Researcher: A lysine on one helix of the target, a MoaD/ThiS family protein from a Deltaproteobacteria bacterium, is ringed by several side chains of our nanobody.

Target: MAIKIKALQPLSEKIGGNKLEMDWSGGTLGDLLSSLIKKNGPELEKELTGEDGSFAYLVSINGKVKRDISAPIQDGDEIFFFTPLGGG

Starting nanobody: QVQLVESGGGLVQAGGSLRLSCAASGFDFRIGLFYWYRQAPGKEREWVAAILAKDDDPRYADSVKGRFTISRDNAKNTVYLQMNSLKPEDTAVYYCNVLLILPELQRRKYWGQGTQVTVSA

Folding the sequences together gives this model.
């Protein structure tokens, strides 16, 4: 299984590109975030979180914004990270 | 209450081995992204290794690759750091850390109190 990840600068610099494919063995949005942070290290963690510990990005799955970490991530899904201030 | 308790530190001669343990409680271990960090006197805390409770694909800092192994036992809610071929440069306080991604995309980090590792020449 594979998924597609899209992001813009500065986040794209931390994950290795503004469009990438990632092998996916199943799981949720929370699982994806943890996996990305593990793979890319503490600089990605800092980029993804604000000073108060909240998540600094919005996430869409196939064009629909998701806020629930239990949201399933399925084969072929397209995941886009963006900011509320129009970083998209 | 989230709690991480490190153990297994001590004094060892260069070339020796130690295994550190991090016993976790107060949260769902299965969602944890676990790290080992270390801090030598007068230096910034540095990342050493990372593992997810849900996978078998650990990550390591270049300085410890091939010598250290992070692992976990999900039944015991425990993360380990097997440290082999120890060098005096590995002397530091070693900290266990967990990152949790919680509902509403909240990120929480919790730290243990640390365990001292001292490697003599």
């Amino acid at each position: 299984m594979a998924i597609k990840i899209k992001a813009l600068q500065p986040l794209s610099e931390k994950i290795g590109g503004n469009k990438l494919e990632m092998d996916w063995s199943g799981g949720t949005l929370g699982d994806l975030l943890s996996s990305l942070i593990k793979k890319n290290g503490p600089e990605l963690e800092k980029e993804l979180t604000g000073e108060d510990g909240s998540f600094a990005y919005l996430v869409s799955i196939n064009g629909k914004v998701k806020r629930d970490i239990s949201a399933p991530i399925q084969d072929g899904d397209e995941i886009f990270f963006f900011t509320p201030l129009g970083g998209g | 209450q989230v709690q991480l308790v490190e153990s297994g530190g001590g004094l060892v001669q260069a070339g020796g081995s130690l295994r550190l343990s991090c016993a976790a409680s107060g949260f769902d271990f299965r969602i944890g992204l676990f790290y080992w960090y270390r801090q030598a006197p007068g230096k910034e805390r540095e990342w050493v290794a990372a593992i997810l409770a849900k996978d078998d694909d650990p990550r390591y800092a270049d300085s410890v690759k091939g010598r250290f192994t992070i692992s976990r036992d999900n039944a015991k809610n425990t993360v380990y750091l097997q440290m082999n071929s120890l060098k005096p440069e590995d002397t530091a306080v070693y900290y266990c850390n967990v990152l949790l991604i919680l509902p509403e995309l909240q990120r929480r980090k919790y730290w243990g109190q640390g365990t001292q590792v001292t490697v003599s020449a």

Modeller: That is the target's K38. Every structure and outcome here is computed, not measured. Numbering runs sequentially along each chain, without an antibody scheme. Swaps are always in the binder, and the partners they touch belong to the target.

Researcher: The first round is D57T+R107Y. D57 in CDR2 holds K38 by a salt bridge and a backbone hydrogen bond. R107 in CDR3 pairs with E45 and hydrogen-bonds to T49 and G53. Is binding impaired?

Modeller: Yes, it is predicted to weaken, and no reliable pose emerges. Two salt bridges are removed together, so neither swap can be singled out.

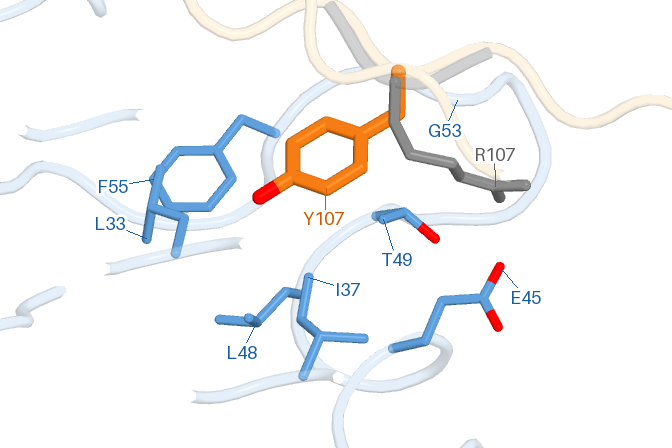
R107Y near target E45, T49 and G53, with the old side chain gray, the new one orange and target residues blue. These views use one predicted model apiece and draw its polar contacts as dashes; some don't hold up in repeat predictions, and the text doesn't count them.

Researcher: The binder's L33, in CDR1, rests against I37 and K38. Does L33E improve binding, or is it a liability?

Modeller: A predicted liability, with no dependable pose. A carboxylate probably suits the greasy I37 poorly, even with a lysine nearby.

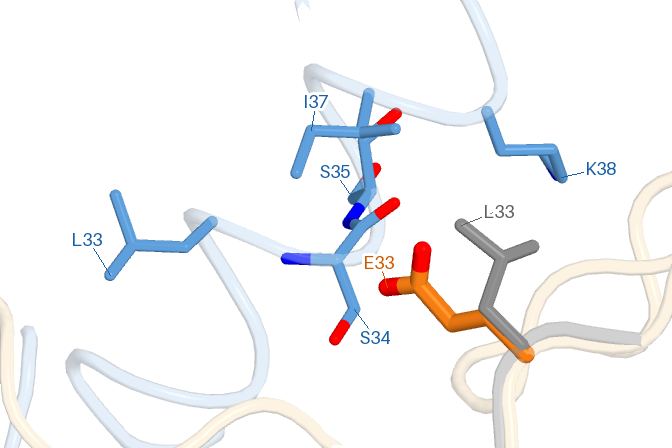
L33E laid onto the earlier pose, beside target I37 and K38.

Researcher: R59 in CDR2 lies along K38 and K39 despite their like charge, while R108 in CDR3 has no steady partner. How would you classify R59I+R108E?

Modeller: Detrimental to predicted affinity, and the placement is uncertain. Relieving repulsion may not repay the loss of arginine's long contact surface, or R108E may be responsible.

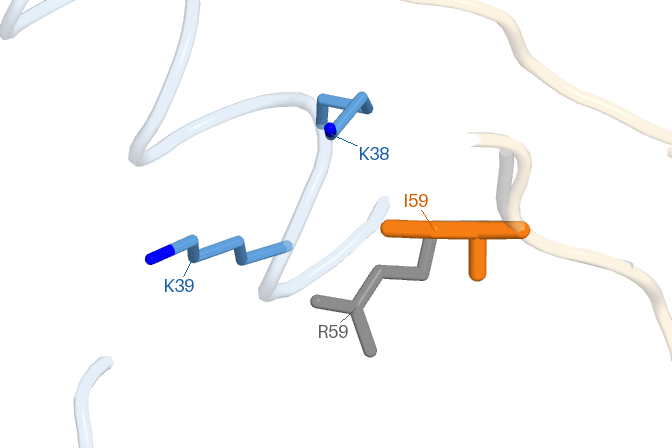
R59I laid onto the earlier pose, beside target K38 and K39.

Researcher: D55 in CDR2 forms a salt bridge with K38, and L102 in CDR3 grazes I69. Is D55N+L102E likely to gain or lose affinity?

Modeller: Likely to lose it, with no trustworthy pose. Neutralizing a partner of K38 and putting charge near I69 are both plausible costs.

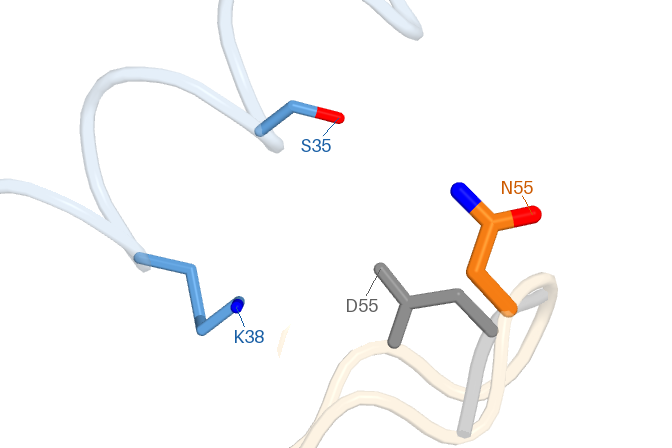
D55N beside target S35 and K38.

Researcher: Binder L33 covers I37 and K38, and I101 in CDR3 touches the target's own L33. Which way does L33G+I101V move binding?

Modeller: Downward in the prediction, and the pose is unresolved. Both swaps trim hydrophobic surface, which may explain it.

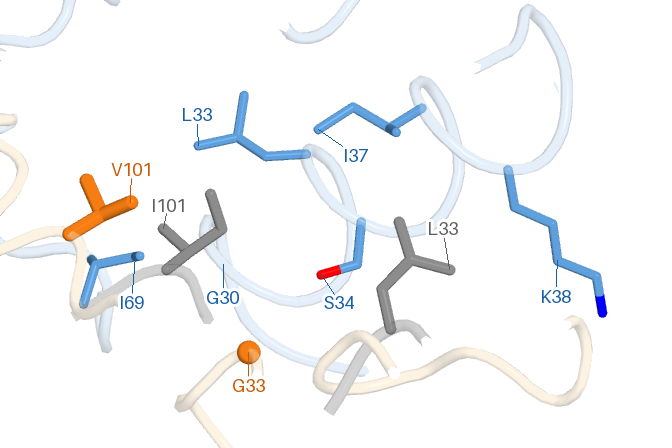
L33G+I101V with target L33, I37 and K38.

Researcher: Besides I101 on target L33, CDR3 has L105, which meets F55 and I69 and pairs backbones with F55. I101P+L105M: good idea or bad?

Modeller: Good idea: predicted affinity rises, and this becomes the parent sequence. P101 touches I69, while M105 reaches L29, F55, R67 and I69. R107 leaves E45 and T49 for target L33 and S34. Proline may shape the loop while flexible methionine spreads across the patch, but their shares are unknown.

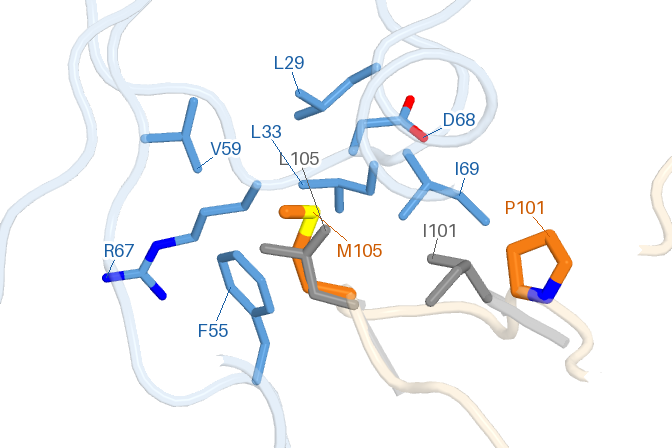
I101P+L105M among target L29, F55, R67 and I69.

Researcher: L99 in CDR3 sits against I37 and E45. Is binding impaired by L99F?

Modeller: Yes, severely in the model, with no convincing pose. The ring may lack room in this parent sequence.

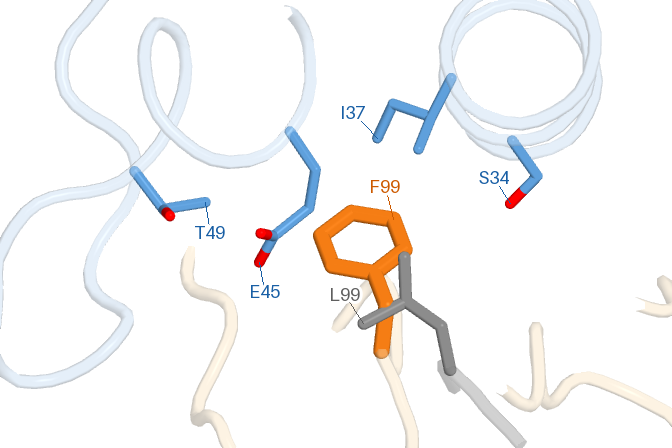
L99F near target I37 and E45.

Researcher: K54 in CDR2 forms a salt bridge with D31, and L99 still meets I37 and E45. Is K54R+L99F an improvement or a liability?

Modeller: A large predicted liability, again without a settled pose. L99F does comparable damage alone, so this says little about arginine.

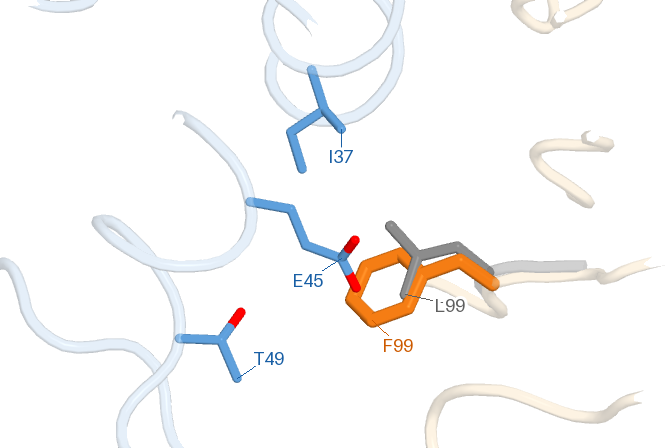
L99F laid onto the earlier pose, near target I37, E45 and T49.

Researcher: Then classify K54R alone, replacing that partner of D31.

Modeller: Neutral, as computed, so the parent sequence stays. Arginine still touches D31 and hydrogen-bonds to S35 and the G26 backbone, perhaps offsetting the lost salt bridge.

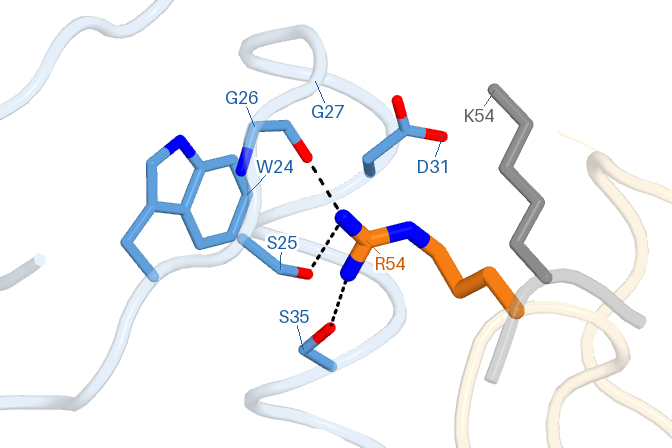
K54R with target G26, D31 and S35.

Researcher: L52 in CDR2 lies over S34, S35 and K38, and L99 over I37 and E45. Does L52D+L99F gain or lose affinity?

Modeller: It likely loses a great deal, and the pose is undetermined. With L99F present, the aspartate's own effect is hidden.

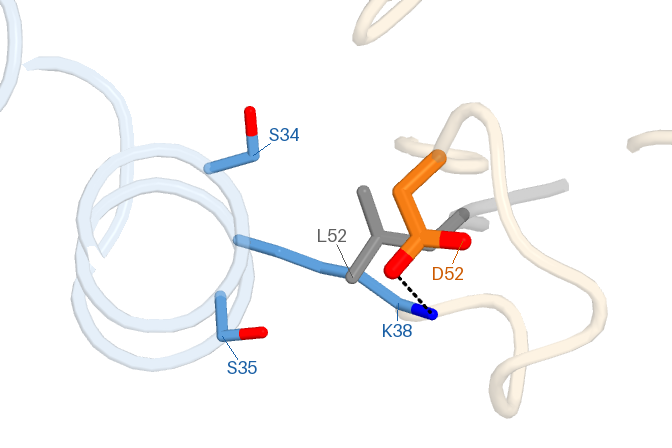
L52D beside target S34, S35 and K38.

Researcher: R107 now lies against target L33 and I37, hydrogen-bonding to G30 and S34. L99 also touches I37, plus E45. Which direction does L99F+R107L take?

Modeller: Sharply upward in predicted binding, giving a new parent sequence. F99 contacts I37 and E45, while L107 settles against L48, T49 and F55 and bonds to the G53 backbone. M105 regains the backbone bond to F55. I infer that arginine crowds the ring near I37, whereas leucine takes a neighboring hydrophobic patch and leaves room. R107L has no separate test, but the effect of F99 clearly depends on its surroundings.

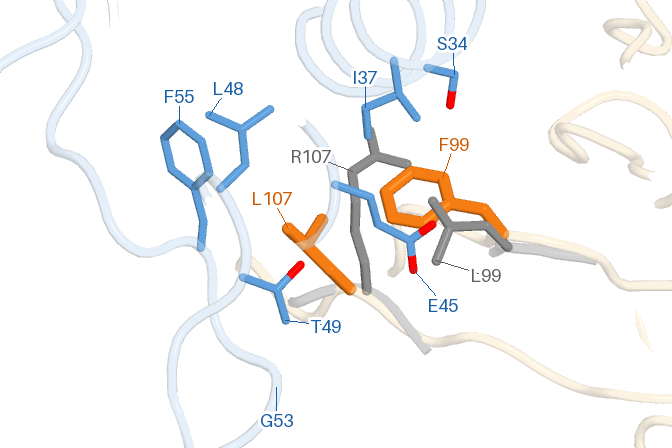
L99F+R107L with target I37, E45, L48, T49 and F55.

Researcher: Y35 in CDR1 only brushes I37, K38 and P42. Is Y35K a good idea or a bad one?

Modeller: A good one: modelled affinity rises, and it joins the parent sequence. K35 forms a salt bridge with E45 as the binder's K109 gives one up, and framework W47 regains contact with P42. Lysine seems better placed to serve E45 from here.

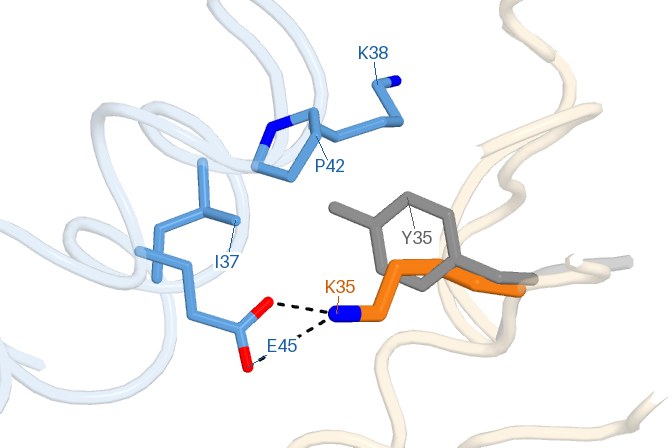
Y35K with target I37, K38, P42 and E45.

Researcher: Binder L52 covers S34, S35 and K38, and L107 contacts L48, T49, G53 and F55. Does L52P+L107T impair binding?

Modeller: Yes, the predicted loss is large, with no credible pose. Proline could distort CDR2, and threonine offers less hydrophobic bulk. Either might suffice.

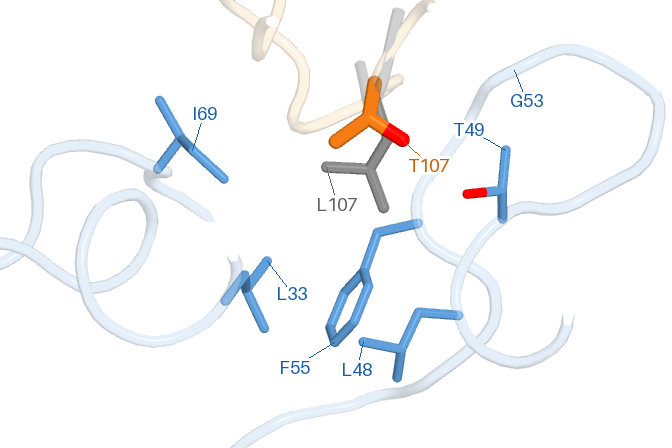
L107T laid onto the earlier pose, near target L48, T49 and F55.

Researcher: P101 nestles against G30 and I69. Does P101G help, or is it a liability?

Modeller: A liability, by prediction. Glycine hardly reaches I69, and F99 loses a contact with S34. Proline probably supplies both surface and stiffness.

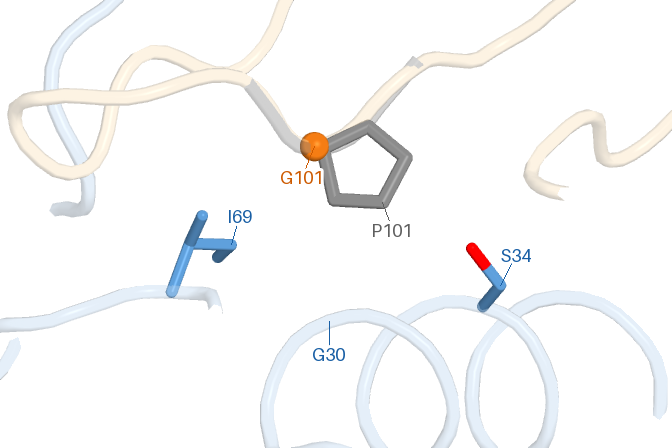
P101G with target G30, S34 and I69.

Researcher: D57 grips K38, and F99 spans S34, I37 and E45. Is D57P+F99L enhancing, neutral or detrimental?

Modeller: Strongly detrimental in the model, with no firm pose. Proline removes a charge and constrains the backbone, while leucine may underfill the ring's space. The two effects can't be separated.

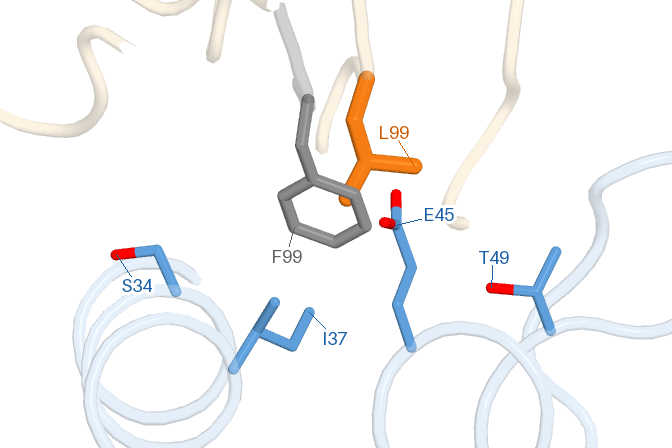
F99L near target S34, I37 and E45.

Researcher: M105 touches L29, F55, R67, D68 and I69, and K109 in CDR3 now just skims E45. Is M105L+K109S likely to gain or lose?

Modeller: Likely neither: affinity probably holds, and the parent sequence stands. L105 keeps F55, R67, I69 and the backbone bond, while S109 hydrogen-bonds to E45. Leucine appears an adequate substitute, though serine could mask a small cost.

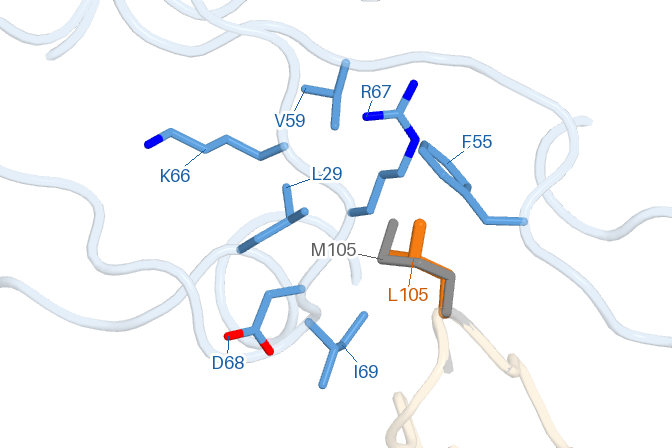
M105L with target L29, F55, R67 and I69.

Researcher: K54 still pairs with D31. Which way does binding go with K54M?

Modeller: Downward, as predicted. Methionine finds no lasting contact. Since arginine is tolerated, this position seems to need a positive, hydrogen-bonding tip as well as length.

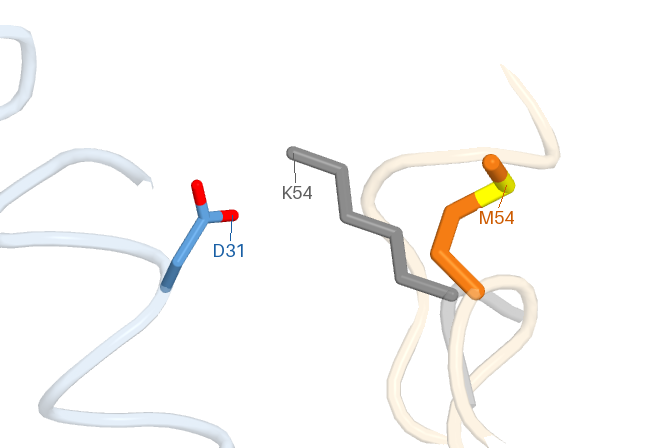
K54M beside target D31.

Researcher: M105 covers the patch around F55 and I69 and bonds to the F55 backbone. M105G: good idea or bad?

Modeller: Bad idea: computed binding drops steeply. The backbone bond survives, but the side-chain contacts vanish, P101 leaves I69 and Q106 leaves target S54. Hydrophobic bulk here apparently anchors the loop.

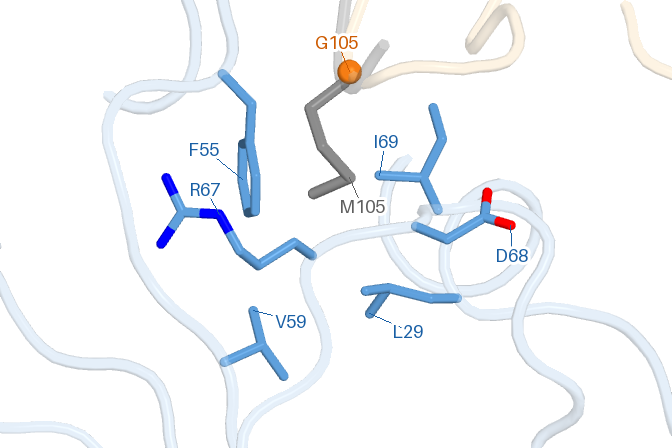
M105G with target L29, F55, R67 and I69.

Researcher: K35 pairs with E45, and F99 lies across S34, I37 and E45. Is binding impaired by K35Y+F99H?

Modeller: Yes, heavily in the prediction. Y35 only grazes I37 and K38, and H99 hydrogen-bonds to E45 but lets go of I37. Tyrosine is already the weaker choice at 35, and a polar ring at 99 may add to the loss.

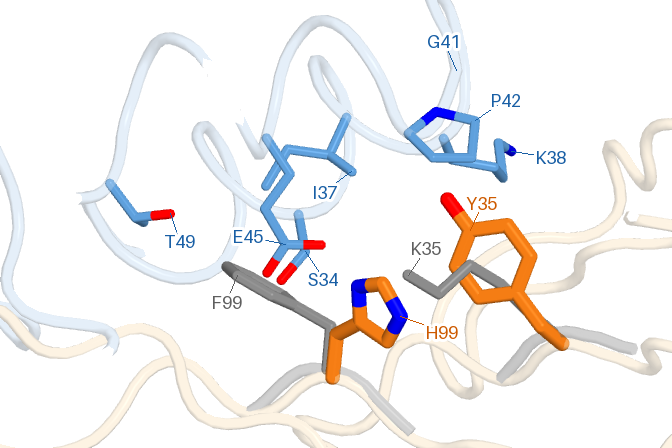
K35Y+F99H with target I37, K38, P42 and E45.

Researcher: Which design comes out best overall?

Modeller: The one carrying Y35K+L99F+I101P+L105M+R107L, predicted to bind far better than the start, with a confidently modelled interface.

Final nanobody: QVQLVESGGGLVQAGGSLRLSCAASGFDFRIGLFKWYRQAPGKEREWVAAILAKDDDPRYADSVKGRFTISRDNAKNTVYLQMNSLKPEDTAVYYCNVFLPLPEMQLRKYWGQGTQVTVSA

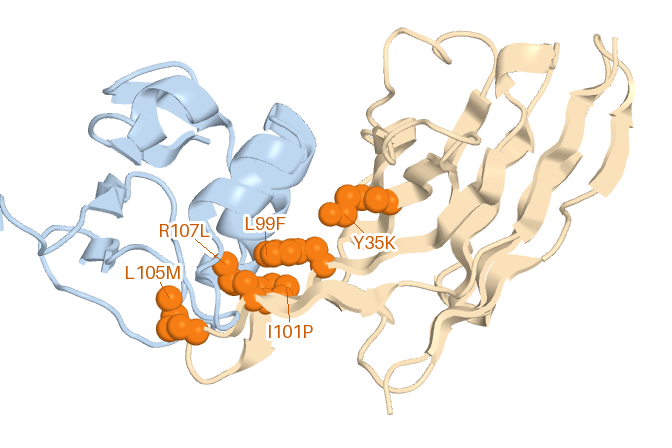
The whole final complex, target pale blue and binder pale orange, with side chains that differ from the start as orange spheres.

Researcher: So what does this target want from a binder?

Modeller: The predictions favor hydrophobic contacts flanked by matched charges. In CDR3, that means phenylalanine at 99 against I37 together with leucine at 107 against L48 and F55, proline at 101 by I69, and methionine or probably leucine at 105. Binder L33 is best kept nonpolar over I37. They also favor lysine at 35 for E45, and lysine or arginine at 54 for D31. Binder L52, D55 and D57 around K38 seem worth keeping, though they change only in paired swaps.

They disfavor glycine at 101 or 105, an acid at 33, methionine at 54, and phenylalanine at 99 while arginine remains at 107.